User: The target is a ubiquitin-like domain-containing protein from asterids: MVSFTDALCPRNMRVVVEILIGKLFYIQVGNNATVLDLKKKIGAQEKLPVDRLILLMYENLMNENESSLVDYGVEDGSHVYLFFNTQKDGLTHLSPLCNSEPV

The starting binder is a nanobody, numbered sequentially rather than by an antibody scheme: DVQLVESGGGLVQAGGSLGLSCAASGTISSMNIMGWYRQAPGKQREMVATSYDDGTKYYADSAKGRFTISRDNAKNTVYLQMNSLKPEDTAVYYCNYLRQNGDGSWSLYWGQGTQVTVSS

Computed backbone of the complex, before any changes:
């Protein structure tokens, strides 16, 4: 579905994303969405590069971009932790957006 | 390829303190994140505190002001000092280790957990 009107699509689910230490935001995705689809929506909403997003659902790392969210057990209201890799060259020091020091 | 051993849990009265430690061994990376999570019976595992390899630290709202995460990079060990404990802090506390692999992907490792019980 590429329409802006979700009322014409299969049922959606709302994923709660928590950037470390309490910044919460909601992302709406289709029930058939992949991990990559979720990352893309997060990137668009929060102005983040998609390839630097690391998602953890409780104890499970969501490492397979092509897998569906429901394969990871994501449901409506599921809570996902977001880590953000700030390094361009593959070296990483993760820095959550809301508590990062200014650059 | 990373093994984590938690210790320091136990039974404590409300208002008391406990210190947890978690030693990582195996295929250690300089680029890592270590953290403490907890899981109470019938609840989902939740983040308590996170420590980045650069020293940046983050705490869940329930932990702020009471818990302190610290790390000793030479020993690959992370600590959680828990003060002013409440019965709602009762849970199994898990250490984790998030490692960047050589291909840029990430691997997540968990310890076996240590029980913390806070009695009234």
């Amino acid at each position: 579905m590429v329409s802006f009107t979700d009322a014409l699509c299969p049922r959606n689910m709302r994923v709660v994303v928590e950037i470390l230490i309490g910044k919460l935001f909601y992302i709406q995705v289709g029930n058939n969405a992949t991990v990559l689809d979720l990352k893309k929506k997060i990137g668009a909403q929060e102005k983040l590069p998609v390839d630097r997003l690391i998602l953890l659902m409780y104890e499970n790392l969501m490492n397979e971009n092509e897998s569906s969210l429901v394969d990871y057990g994501v449901e409506d209201g599921s809570h996902v932790y977001l880590f953000f890799n700030t390094q361009k060259d593959g070296l990483t020091h993760l820095s959550p957006l809301c508590n990062s020091e200014p650059v | 390829d990373v093994q984590l051993v938690e210790s320091g849990g136990g039974l404590v009265q409300a208002g008391g303190s406990l210190g947890l430690s978690c030693a990582a061994s195996g295929t250690i990376s300089s680029m890592n994140i270590m953290g403490w999570y907890r899981q109470a019976p019938g609840k989902q595992r939740e983040m308590v505190a996170t420590s980045y390899d650069d020293g940046t630290k983050y705490y869940a709202d329930s932990a702020k002001g009471r818990f302190t995460i610290s790390r000793d990079n030479a020993k690959n060990t992370v600590y959680l000092q828990m003060n002013s404990l409440k019965p709602e802090d009762t849970a199994v506390y898990y250490c984790n280790y998030l490692r960047q692999n050589g291909d840029g992907s990430w691997s997540l490792y968990w310890g076996q957990g240590t029980q913390v019980t806070v009695s009234s």

Where do they meet?

Advisor: On the target's strand residues L20, I54, L56, Y81 and F83, and loop residues including I21, E59 and L61. The binder uses both CDRs and framework. Every structure and binding effect here is computed, not measured.

User: Does the mutant with T50I, Y52S and Y59F have lower affinity?

Advisor: No, predicted affinity seems steady. In CDR2, I50 keeps target L20 and adds F83, S52 loses L20, and F59 still grazes target I21. Gain and loss may cancel. The starting design remains the incumbent, the best so far.

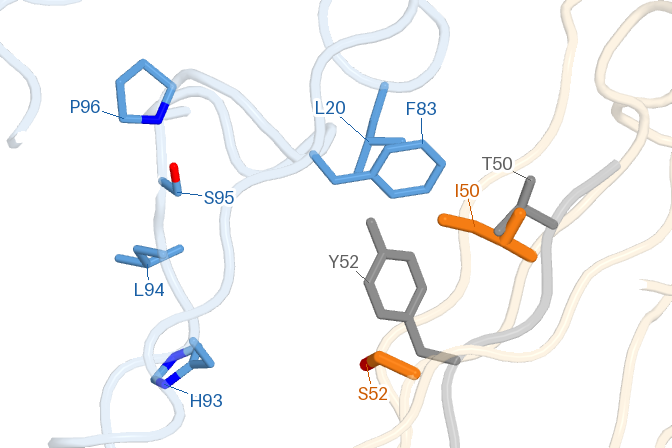
T50I and Y52S near target L20 and F83, with old side chains gray, new ones orange and target residues blue. Each close-up shows one of several predicted models, with close polar atoms joined by dashes; the text counts only contacts that most of the models share.

User: Is L98G an upgrade or a downgrade?

Advisor: A large predicted downgrade, with no reliable pose. This CDR3 leucine rests against target L61 and F83. Glycine has no side chain, so it probably leaves a hydrophobic gap and loosens the loop.

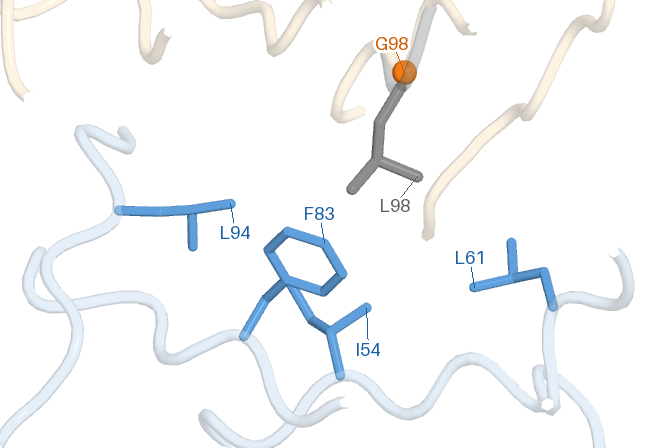
L98G overlaid on the incumbent's pose, with target I54, L61 and F83.

User: What would you anticipate from M31N?

Advisor: A predicted improvement, making this the incumbent. The CDR1 methionine has no stable contact, whereas asparagine hydrogen-bonds to target N85 and lies against Q87. A short amide seems to suit this polar loop.

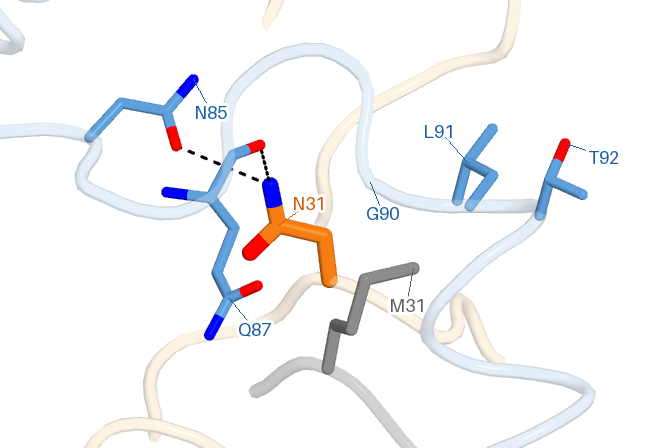
M31N with target N85 and Q87.

User: Will the target be bound less tightly after Q100E?

Advisor: No, about equally tightly in the model. The CDR3 glutamine only brushes target N85 and Q87, and glutamate makes no lasting contact, so little seems at stake. The incumbent stays.

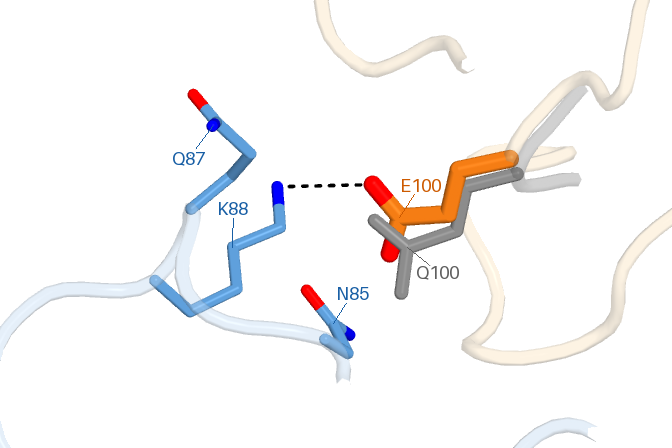
Q100E with target N85, Q87 and K88.

User: What's the effect of I33L, Y52R and L98R?

Advisor: Negative, strongly so, with no dependable pose predicted. In the incumbent, I33 contacts target F83, Y52 hydrogen-bonds to the target's F84 backbone, and L98 meets target I54 and L61. Burying arginine there could be costly, but no substitution is isolated.

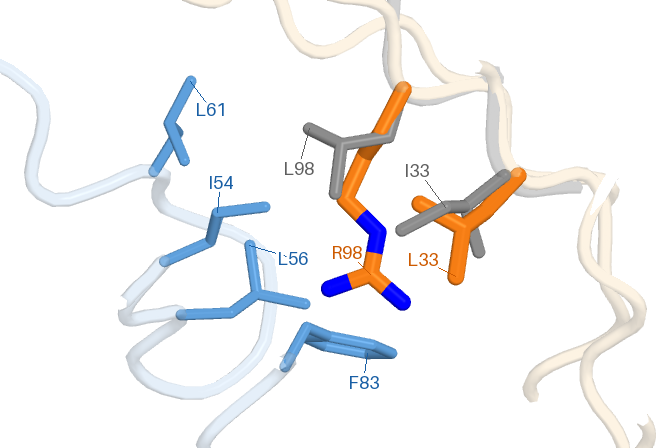
L98R and I33L overlaid on the incumbent's pose, with target I54, L61 and F83.

User: Could Y58K give a tighter hold?

Advisor: No, the predicted hold stays similar, so it isn't kept. This CDR2 position retains target L20 but loses I21, and binder Y37 leaves target L56. New contacts from binder T27 and I28 to target L94 and S95 may compensate.

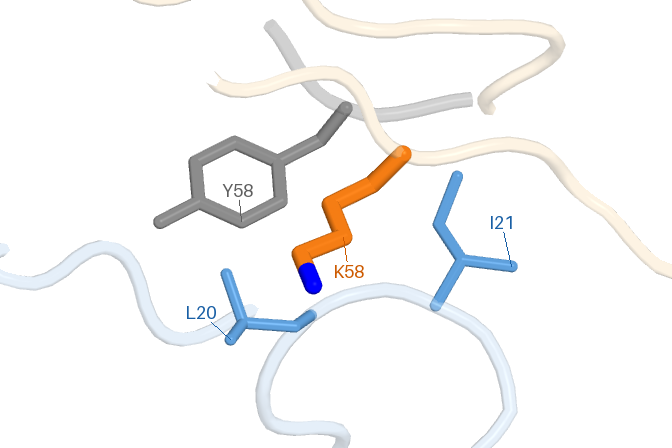
Y58K with target L20 and I21.

User: Does L98M reduce affinity?

Advisor: No, computed affinity seems steady. Methionine trades target I54 and L61 for F83, while binder L108 loses target L56. A similarly sized hydrophobe appears acceptable, though the incumbent keeps leucine.

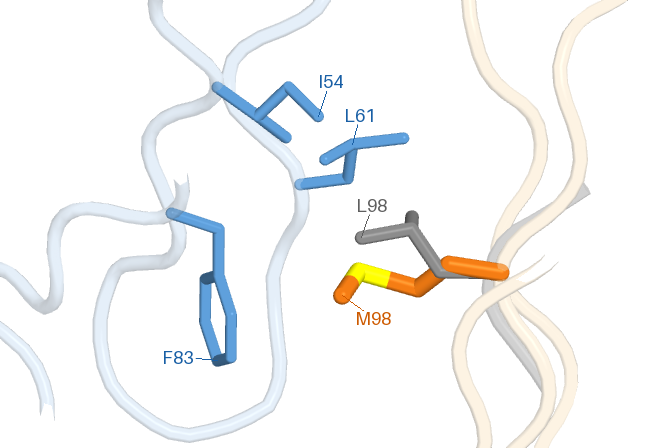
L98M with target I54, L61 and F83.

User: Is W106Y an upgrade or a downgrade?

Advisor: A predicted downgrade. In CDR3, tyrosine preserves the contact with target I54 and the backbone hydrogen bond to N63, but loses N85. Tryptophan's larger ring probably spans this patch better.

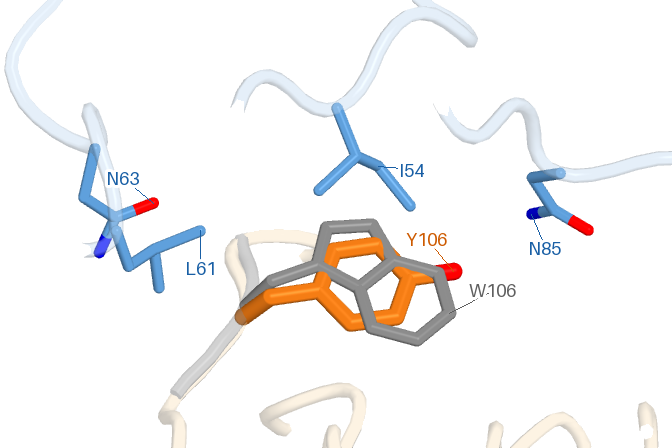
W106Y with target I54, N63 and N85.

User: What would you anticipate from Y52W, W106Y and L108K?

Advisor: A steep predicted decline, with the pose unresolved. W106Y is already unfavorable alone. The others remove the tyrosine bonded to target F84 and put a charge where leucine meets target L56 and L61, plausibly adding to the cost.

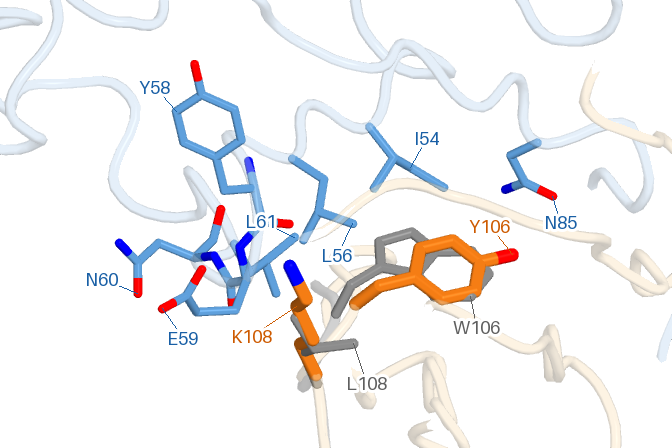
W106Y and L108K overlaid on the incumbent's pose, with target I54, L56 and L61.

User: Will binding be less tight after T50M, L98F and S107F?

Advisor: Yes, far less tight by prediction, and no convincing pose emerges. All three side chains grow: T50 sits against target L20 and F83, L98 against I54 and L61, and S107 just reaches L61. Crowding is possible, but the culprit is unclear.

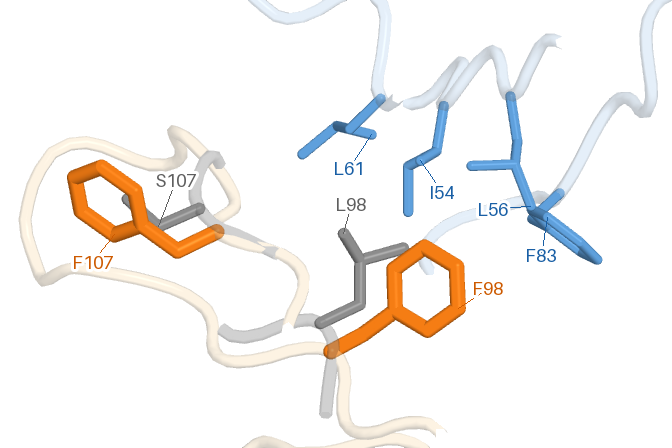
L98F and S107F with target I54, L56, L61 and F83.

User: What's the effect of I33M, T50Y and Y52D?

Advisor: Negative, sharply so in the model, with no trustworthy pose. Binder I33 and T50 both contact target F83, and Y52 bonds to the neighboring backbone. Adding bulk and charge together may disrupt this cluster.

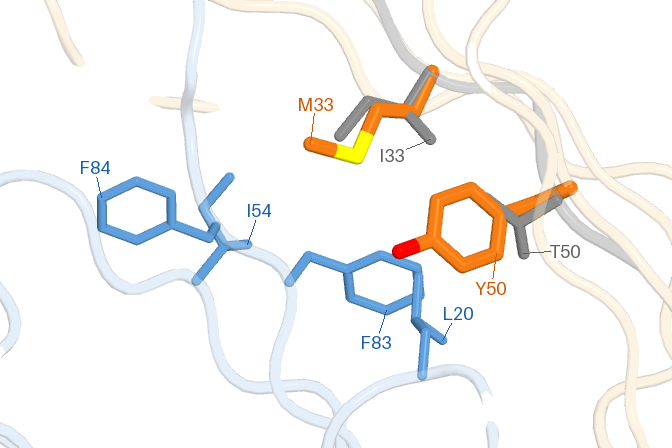
T50Y and I33M overlaid on the incumbent's pose, with target L20, F83 and F84.

User: Could T50D give a tighter hold?

Advisor: No, a looser hold is predicted. Aspartate keeps target F83 but loses L20, the pose moves, and binder L108 leaves target L56. A carboxylate likely pays for shedding water beside these hydrophobic residues.

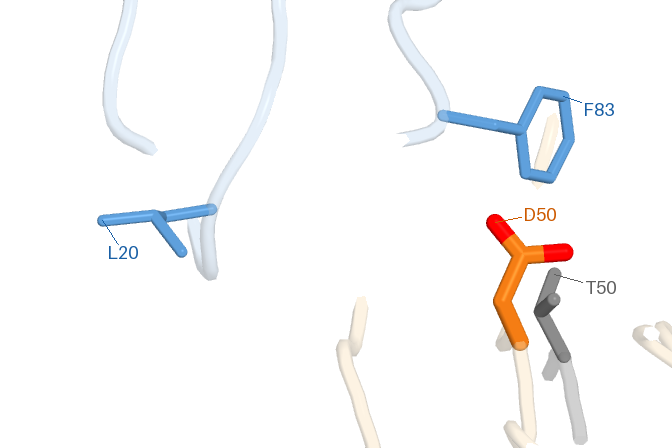
T50D with target L20 and F83.

User: Do I33A, D54N and Y58V reduce affinity?

Advisor: Yes, predicted affinity seems to decrease. A33 hardly reaches target F83, N54 skims H93 and L94, and V58 swaps L20 for P96. The binder shifts toward the target's tail, and N31 loses target N85 and Q87. The new contacts apparently don't repay the losses.

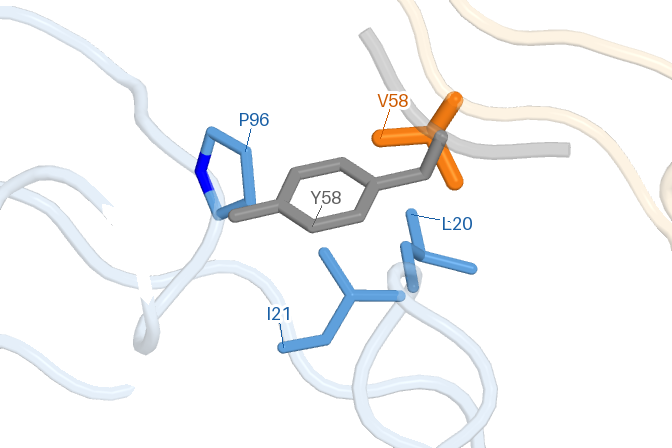
Y58V with target L20, I21 and P96.

User: Is the mutant with D54I, Y59D and Q100E an upgrade or a downgrade?

Advisor: A large predicted upgrade, and all three carry forward into the new incumbent. Binder position 54 in CDR2 goes from no stable contact to resting on target T86. Binder Y52 also gains T86, and M47 gains target F83. D59 still only grazes target I21, and E100 has no steady partner. Isoleucine meeting threonine's methyl group is a plausible cause, but D54I isn't tested alone.

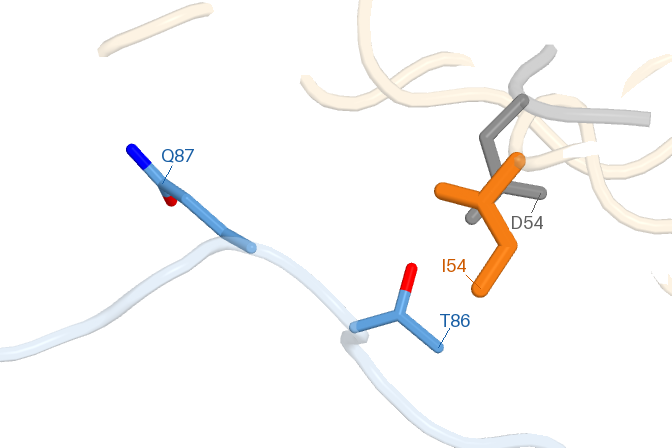
D54I with target T86 and Q87.

User: What would you anticipate from I33Y, Y52W and Y58W?

Advisor: A large predicted decline. Y33 keeps target F83 and bonds to the F84 backbone, and W58 adds target I21 to L20. But W52 loses F83 and its own F84 bond, and binder I54 leaves target T86. The bigger rings may unseat CDR2.

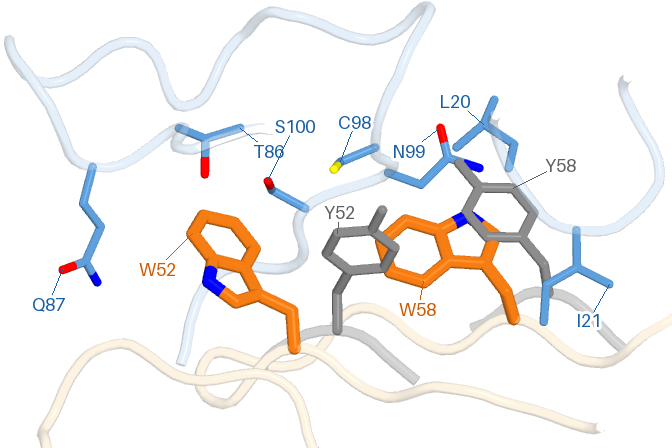
Y58W and Y52W with target L20, I21 and T86.

User: Will binding be less tight after I33W, Y52Q and Y58L?

Advisor: Yes, less tight in the model. W33 keeps target F83 and L58 keeps L20. Q52 hydrogen-bonds to target T86 but gives up F83 and F84, and binder I54 again loses T86. The new bond seems insufficient compensation.

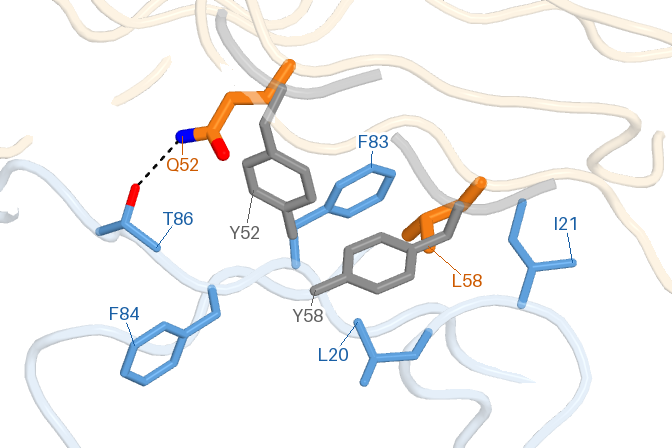
Y52Q and Y58L with target L20, F83, F84 and T86.

User: What's the effect of L108F?

Advisor: Negative, and the predicted loss is large. This CDR3 position keeps target L56 and L61 and adds E59 and N60, while binder W106 gains L61. However, framework R45 loses target E59, and W110 loses its hydrogen bond to that residue's backbone. The ring probably wedges this loop away from the framework.

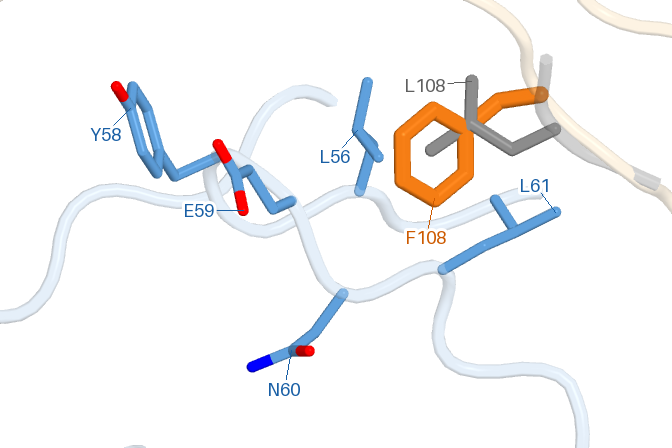
L108F with target L56, E59, N60 and L61.

User: Could N31I give a tighter hold?

Advisor: No, the computed hold is looser. Isoleucine still touches target Q87, but its side chain cannot hydrogen-bond to N85, which supports the value of that bond.

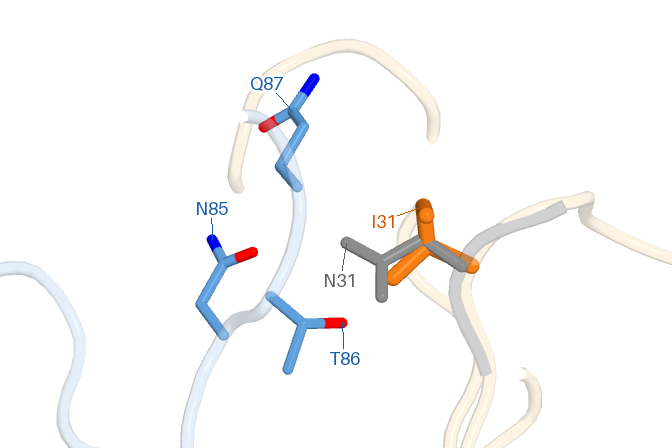
N31I with target N85 and Q87.

User: Do T50N, Y58G and L98F reduce affinity?

Advisor: Yes, modelled affinity seems to decrease. N50 keeps target F83, G58 loses L20, and F98 adds target I54 to L56, L61 and F83. Binder I54 loses target T86, and binder L108 loses target L56. These losses may outweigh the ring's extra reach.

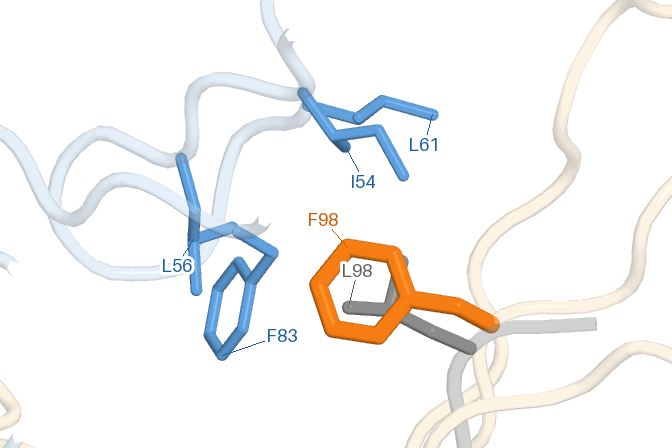
L98F with target I54, L56, L61 and F83.

User: Which design comes out best?

Advisor: The one carrying M31N, D54I, Y59D and Q100E, with a confidently modelled interface and far better predicted binding than the start: DVQLVESGGGLVQAGGSLGLSCAASGTISSNNIMGWYRQAPGKQREMVATSYDIGTKYDADSAKGRFTISRDNAKNTVYLQMNSLKPEDTAVYYCNYLRENGDGSWSLYWGQGTQVTVSS

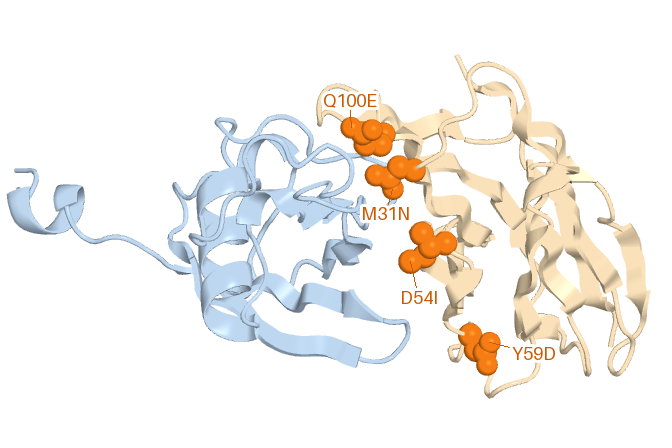
The final complex, target pale blue and binder pale orange, with side chains changed from the start as orange spheres.

User: What does this target want from a binder?

Advisor: The predictions favor moderately sized hydrophobes on its nonpolar face: leucine at binder 98, where methionine is tolerated, leucine at 108, and I33, M47 and an uncharged residue at 50 around target F83. Binder W106 covers target I54 and N85, while framework Y37 and M47 meet target Y81, and R45 and W110 hold target E59.

Along the target's F84 to Q87 stretch, they favor a hydrogen-bonding asparagine at binder 31 and, less certainly, Y52 with I54 beside it. Binder positions 58, 59 and 100 appear more forgiving.

They disfavor glycine at 98, aspartate at 50, tyrosine at 106, phenylalanine at 108 and isoleucine at 31. Extra bulk that gains contacts while displacing existing ones tends to weaken predicted binding.